Interviewer: The target is the archaeal transcription elongation factor Spt4: MARRTSLVACKNCGTLVPRGSKVCPECGSTQFTENWSGMLVIIDPENSAIARELGIEKPVRKAILIGKKVMI

The starting nanobody, numbered sequentially along its chain, is: QVQLQESGGGLVQPGGSLRLSCAASGLTSSIKVVGWFRQAPGKEREFVAMILPVLDLADYADSVKGRFTISRDNGKNTVYLQMDSLKPEDTAVYYCAAASSLPGLVDRPENYDSWGQGTQVTVSS

The predicted pose of the binder on its target:
């Protein structure tokens, strides 16, 4: 069974998607990187004060760092 | 609308310290990220530091890591930049900036929608 630990980050918006994804579902970019670290996970935005404060309305997984730069 | 006011700039000797303050007013609940930028004469505005308060997340330009610290006063809508071990190359006008939406790359001035007027920091050589 392939493991689901192999995620790549959209270079435009930081959204984490499975390796091999062709298009970012959030912004439409086709550019991805393995050089990411940190993960913000919002599972249930309706019940998350953090999601409300950040304006996140859908479940997401986002990289915090792309290379050494913060992307949020 | 968000208004930002910097204070704490001044003249200091190399190796000295200054603490800059950025006081926010207006629709401060809309602020997602606060950043510090600086601009030396003849140069473009460059990223110094940022804080995303809701995640307690801070980051710094490589040139200031270990010397500068960004922090926030939870009750007063004020962000601080503690600047230690100052060098002549730190001489610049320092600007506070705020983003009311998630900015993507935090080190880009164009991703911030509110700006202070700037405060001069001069490190004598």
């Amino acid at each position: 069974m392939a493991r689901r630990t192999s995620l790549v980050a959209c270079k435009n918006c930081g959204t984490l998607v499975p390796r091999g994804s062709k298009v970012c579902p959030e912004c439409g970019s086709t550019q991805f990187t393995e050089n990411w670290s940190g993960m913000l996970v919002i599972i249930d935005p309706e019940n998350s004060a953090i999601a409300r404060e950040l304006g996140i309305e859908k479940p997401v997984r986002k990289a915090i760092l792309i290379g050494k730069k913060v992307m949020i | 609308q968000v208004q930002l006011q910097e204070s704490g700039g001044g003249l200091v000797q190399p190796g000295g310290s200054l603490r800059l303050s950025c006081a926010a007013s207006g629709l401060t609940s809309s602020i997602k990220v606060v950043g510090w930028f600086r601009q030396a004469p003849g140069k473009e505005r460059e990223f110094v530091a940022m804080i995303l308060p809701v995640l307690d997340l801070a980051d710094y330009a490589d040139s200031v890591k270990g010397r500068f610290t960004i922090s926030r006063d939870n009750g007063k809508n004020t962000v601080y930049l503690q600047m230690d071990s100052l060098k002549p190359e730190d001489t610049a006008v320092y600007y506070c900036a705020a983003a009311s939406s998630l900015p993507g790359l935090v080190d880009r001035p164009e991703n911030y929608d509110s700006w202070g007027q700037g405060t001069q920091v001069t490190v004598s050589s």

Designer: All structures here are computed, as is every verdict on whether binding rises, falls or holds.

Interviewer: The first step makes L102I, D107G and R108N in the binder's CDR3. Leu102 touches the target's Leu54, Ile56 and Ile72, Asp107 forms a salt bridge with target Lys69, and Arg108 sits near that same positive charge. What's the predicted binding outcome?

Designer: A reduction, with no reliable placement on the target. Losing the salt bridge may outweigh any relief from charge repulsion, but the three mutations can't be separated.

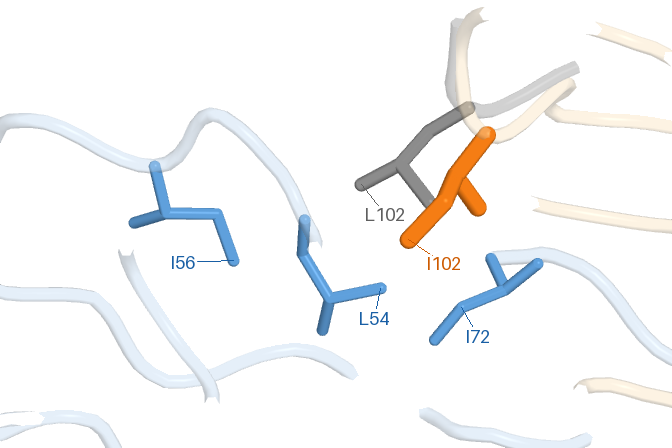
L102I laid onto the earlier pose by Leu54, Ile56 and Ile72, with the old side chain gray, the new one orange and target residues blue. The close-ups each come from a single predicted structure, whose polar contacts are dashed; some don't hold up in repeat predictions, and the text doesn't count them.

Interviewer: Back on the starting design, CDR1's Lys32 rests against the target's helical Glu53 and Leu54. True or false: K32Y strengthens predicted binding.

Designer: False; it gets weaker, and the binding geometry becomes uncertain. A flexible, positive lysine probably suits the acidic Glu53 better than a neutral ring does.

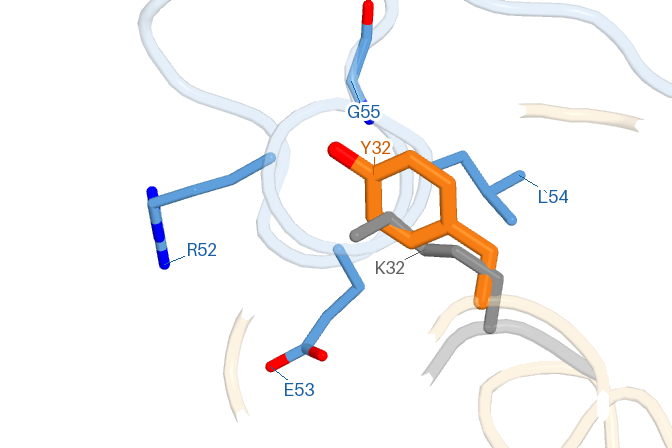
K32Y beside target Glu53 and Leu54.

Interviewer: Next come L52F in CDR2 and V106T and D107S in CDR3. Leu52 touches target Ile72, Val106 lies against target Val70 with a backbone hydrogen bond, and Asp107 pairs with target Lys69. Any predicted binding penalty?

Designer: Yes, a penalty, again without a trustworthy pose. Removing the salt bridge or putting a hydroxyl beside hydrophobic Val70 could be responsible, though no mutation is isolated.

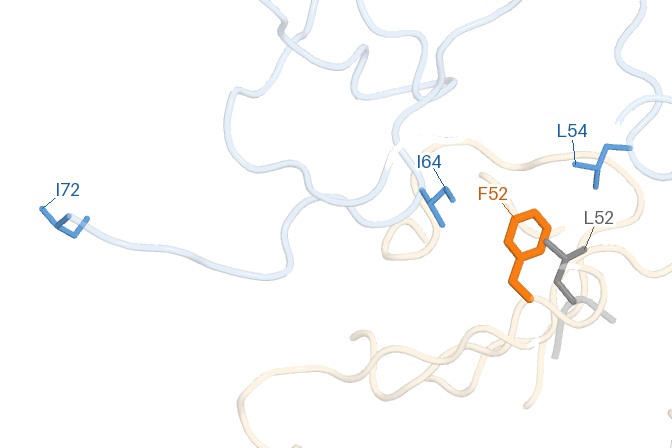
L52F among target Leu54, Ile64 and Ile72.

Interviewer: CDR3's Leu105 leans on target Met71. What's the modelled outcome of L105Y?

Designer: A large improvement, making this the best design so far. The nanobody shifts, and Tyr105 lies against target Lys69. Binder Phe47, in the framework, reaches target Lys68, and binder Leu55 gains target Leu54 and Ile64. Binder Lys32 and Leu52 give up their earlier packing. An aromatic ring makes a good surface for a lysine's long side chain, although the gain may come from the whole rearrangement.

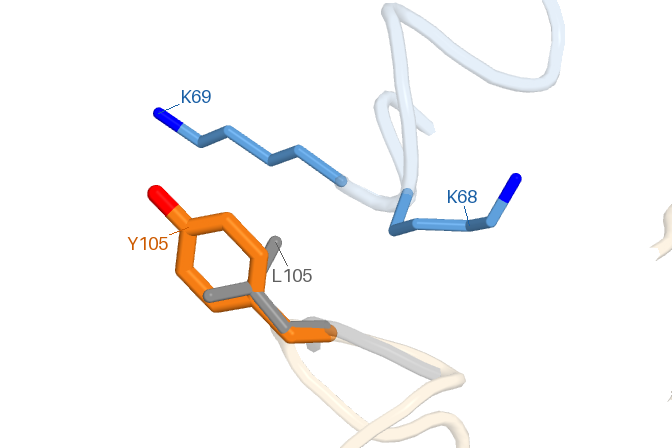
L105Y near target Lys68 and Lys69, with the old binder laid onto the new pose.

Interviewer: With Tyr105 kept, binder Lys32 now forms a salt bridge with target Glu53. CDR2's Leu57 touches target Gly38, Ile64 and Leu65, and binder Val106 meets target Lys68 through packing and a backbone hydrogen bond. True or false: K32Y, L57E and V106Q together strengthen predicted binding.

Designer: False; it gets much weaker. Tyr32 finds no lasting partner, while Glu57 sits against target Ile64 and Leu65. Gln106 keeps the backbone bond but packs against target Val70 instead. Losing a salt bridge and putting charge on a hydrophobic patch are both plausible costs.

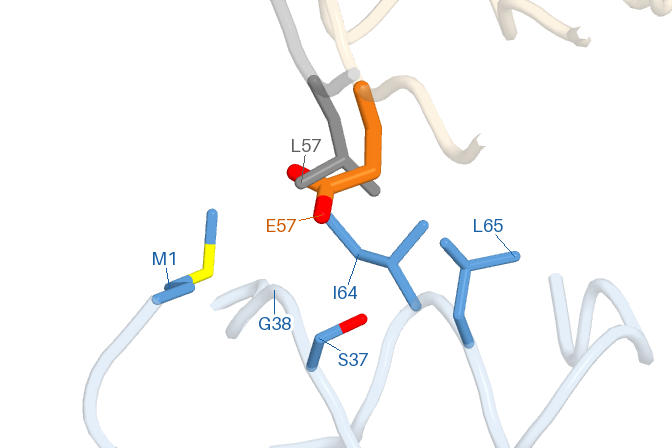
L57E by target Gly38, Ile64 and Leu65.

Interviewer: Now take L57I, Y105D and D107Y. Binder Leu57 covers that patch, Tyr105 contacts target Lys69, and Asp107 now rests on target Lys68. Any predicted penalty?

Designer: Yes, a heavy one. Ile57 only grazes target Ile64, Asp105 and Tyr107 both settle against target Lys68, and binder Phe47 loses that lysine. Isoleucine branches nearer the backbone than leucine and may fit the patch poorly. Aspartate also lacks tyrosine's broad face, which could matter more than its charge.

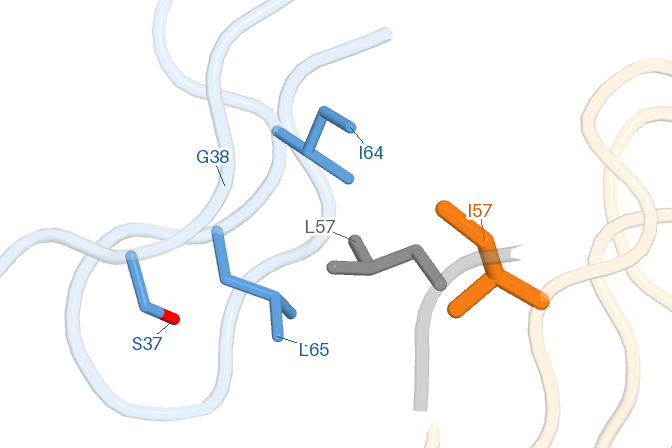
L57I by target Gly38, Ile64 and Leu65.

Interviewer: Suppose Y105D and D107Y, replacing those same lysine contacts, come with P103R. CDR3's Pro103 just brushes target Val70. What's the predicted outcome?

Designer: A large reduction, and no dependable pose to inspect. The shared pair has now fared badly twice, but each time with another mutation. Removing proline might also loosen the loop.

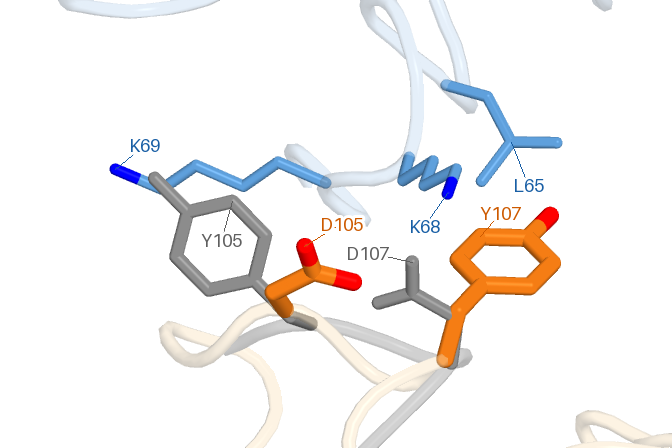
D107Y and Y105D near target Leu65, Lys68 and Lys69.

Interviewer: CDR2's Val54 touches target Glu53, Leu57 covers the patch around target Ile64, and Asp107 meets target Lys68. True or false: V54H, L57F and D107Y improve computed binding.

Designer: False; it weakens sharply. His54 hardly reaches target Glu53. Phe57 keeps the patch and adds target Ser37, and Tyr107 stays on target Lys68. However, that lysine loses its packing with binder Phe47 and its hydrogen bond to binder Tyr60's backbone. The bulkier side chains may nudge the framework out of position.

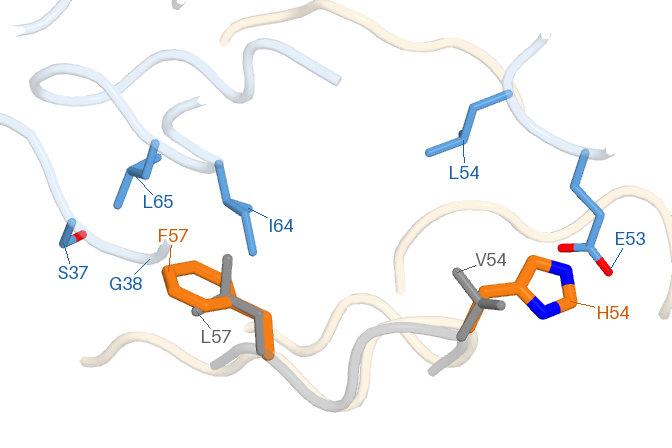
L57F and V54H with target Ser37, Glu53, Ile64 and Leu65.

Interviewer: Next are L52F, L55V and L102I. In CDR2, Leu52 skims target Ile64, while Leu55 touches target Ile50, Leu54 and Ile64. CDR3's Leu102 contacts target Ile72. Any predicted penalty?

Designer: None; it's a bonus, and all three carry forward into the best design so far. Phe52 and Val55 both pack against target Ile64 and Ile72, and Ile102 moves to target Val70, though binder Leu57 loses target Gly38. A larger residue beside a smaller one may fit this hydrophobic surface better, but none earns the credit alone. L52F and L102I each appeared in a losing combination earlier, so the pose or accompanying mutations probably matter.

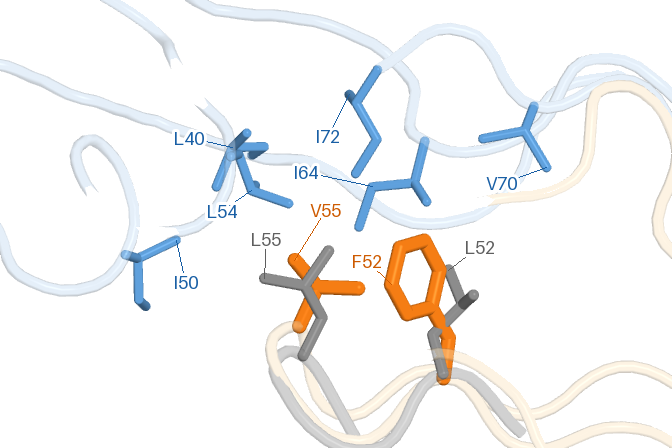
L55V and L52F among target Ile50, Leu54, Ile64 and Ile72.

Interviewer: On that design, binder Pro103 still brushes target Val70, Tyr105 contacts target Lys69, and Asp107 contacts target Lys68. What's the predicted outcome of P103A, Y105S and D107N?

Designer: A steep reduction. Ala103 has no consistent contact, and Ser105 and Asn107 both lie against target Lys68. The salt bridge from binder Lys32 disappears, and binder Phe52 trades target Ile72 for Leu65 and Val70. Losing the ring, the proline and the charge together seems to disturb the fit well beyond CDR3.

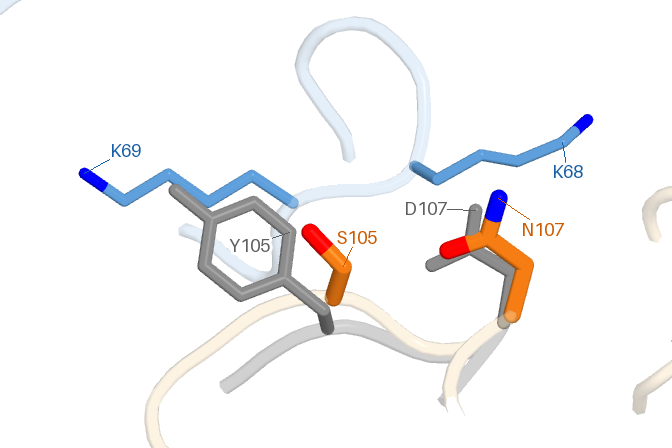
Y105S and D107N by target Lys68 and Lys69.

Interviewer: CDR2's Asp59 touches target Leu65 and forms a salt bridge with target Lys68. True or false: D59S strengthens modelled binding.

Designer: False; it falls a long way. Ser59 hydrogen-bonds to Lys68, but the charge pairing and the Leu65 contact go, and binder Phe52 loses target Ile72. Since this is a single mutation, it is good evidence that aspartate matters here, probably through its charge.

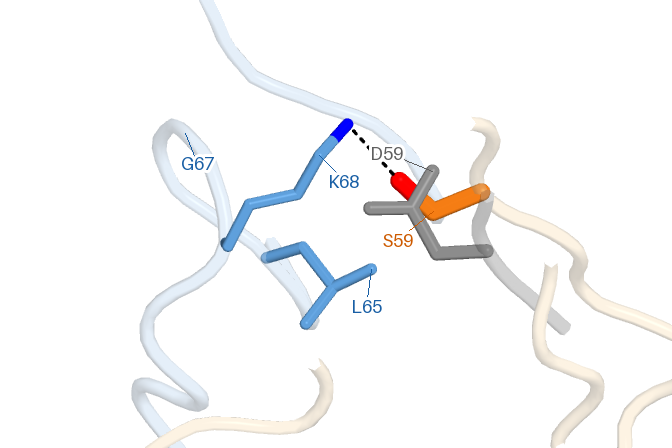
D59S beside target Leu65, Gly67 and Lys68.

Interviewer: Consider V54G, P103G and Y105F. The original residues meet target Glu53, Val70 (lightly) and Lys69, respectively. Any predicted penalty?

Designer: Yes, a severe one. Gly54 makes no stable contact, Gly103 still grazes target Val70, and Phe105 touches both target Lys68 and Lys69. Binder Phe52 again slips off target Ile72. The glycines may make their loops too flexible, so we can't tell whether tyrosine's hydroxyl is needed.

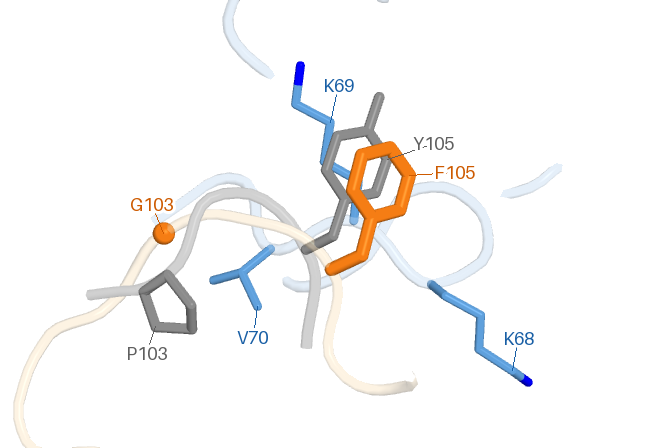
Y105F and P103G near target Lys68, Lys69 and Val70.

Interviewer: Now Y105F comes with D59W and P103Y. That replaces the binder's ring on target Lys69, its aspartate on target Leu65 and Lys68, and its proline beside target Val70. What's the computed outcome?

Designer: A large reduction. Trp59 spreads over target Leu65, Gly67 and Lys68, Phe105 touches both lysines, and Tyr103 has no steady partner. Binder Asp107 picks up a salt bridge to target Lys68, but binder Phe47 and Tyr60 lose their hold there, and Lys32 loses its bridge. Extra bulk may be a poor substitute for a well-placed charge, though the other mutations cloud that reading.

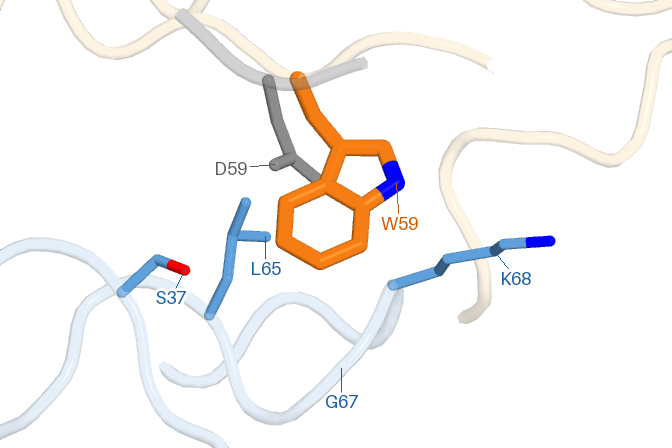
D59W against target Leu65, Gly67 and Lys68.

Interviewer: Take P103Y alone, where the proline only skims target Val70. True or false: predicted binding improves.

Designer: False; it gets far weaker. Tyr103 makes no lasting contact, and binder Tyr105 adds one with target Lys68. Those contacts don't explain the drop. Proline may hold CDR3 in a useful shape, which would fit the poor showing of every variant that replaces it.

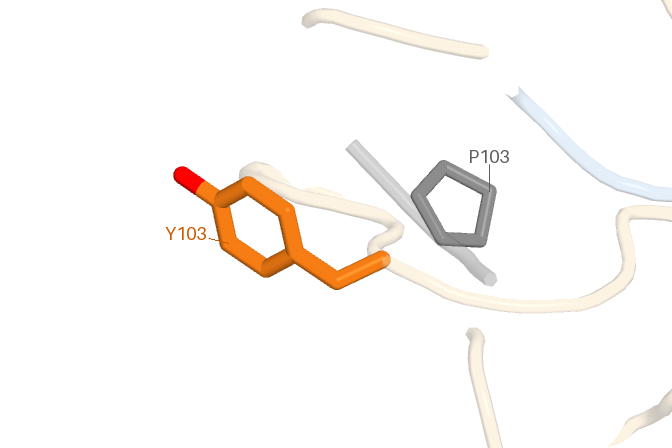
P103Y, with the old binder laid onto the new pose and no target residue close enough to draw.

Interviewer: Its neighbour Gly104 makes a backbone-to-backbone hydrogen bond with target Val70. Any predicted penalty from G104W?

Designer: Yes, a penalty. Trp104 keeps that bond and adds no packing, so the contacts offer no explanation. Perhaps the loop needs a backbone conformation that glycine adopts more easily.

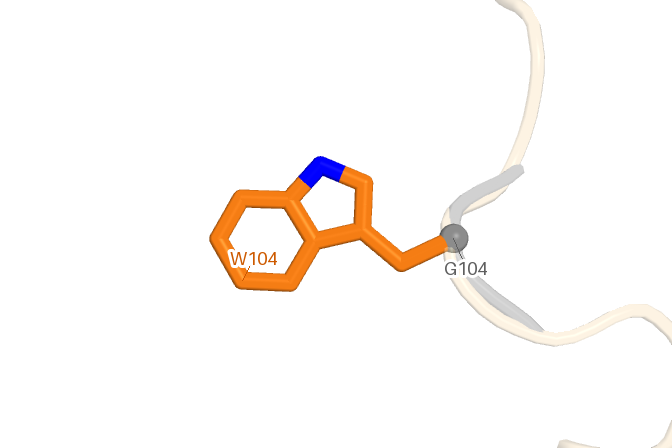
G104W, with no target residue close enough to draw.

Interviewer: Binder Val54 touches target Glu53, Val55 touches target Ile64 and Ile72, and Tyr105 contacts target Lys69. What's the predicted outcome of V54Q, V55P and Y105D?

Designer: A large reduction. Gln54 has no regular partner, Pro55 keeps only target Ile64, and Asp105 scarcely reaches the target's lysines. Binder Phe52 also leaves target Ile72. Thinner hydrophobic packing and the missing ring probably both contribute.

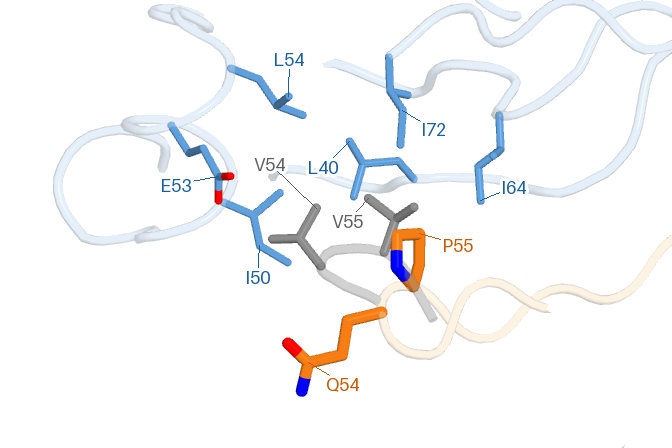
V55P and V54Q near target Glu53, Ile64 and Ile72.

Interviewer: Which design comes out best overall?

Designer: The one carrying L52F, L55V, L102I and L105Y. It is predicted to bind far better than the start, with a confidently modelled interface. Its sequence is: QVQLQESGGGLVQPGGSLRLSCAASGLTSSIKVVGWFRQAPGKEREFVAMIFPVVDLADYADSVKGRFTISRDNGKNTVYLQMDSLKPEDTAVYYCAAASSIPGYVDRPENYDSWGQGTQVTVSS

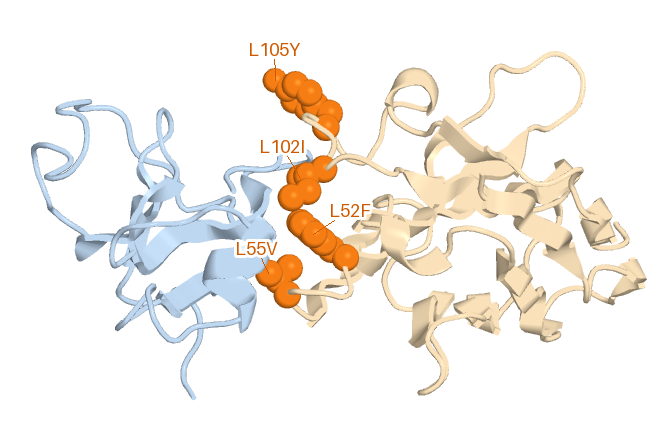
The whole final complex, with the target pale blue, the binder pale orange and side chains that differ from the start as orange spheres.

Interviewer: What does this target want from a binder?

Designer: The predictions favor hydrophobic cover for the target's Ile64, Leu65, Val70 and Ile72, supplied by binder Phe52, Val55, Leu57 and Ile102. They also favor a well-surrounded target Lys68, with a negative charge at binder position 59, packing from Phe47, Val106 and Asp107, and backbone hydrogen bonds from Tyr60 and Val106. Target Lys69 suits a tyrosine at binder position 105, and target Glu53 suits a lysine at 32, with Val54 alongside.

In CDR3, they favor keeping Pro103 and Gly104, probably for loop shape, with Gly104 bonding to target Val70's backbone. They argue against neutralizing position 59 or adding bulk at 103 or 104. On weaker evidence from combined mutations, they also discourage charge at 57, small polar residues at 105 and replacing Val54 or Asp107.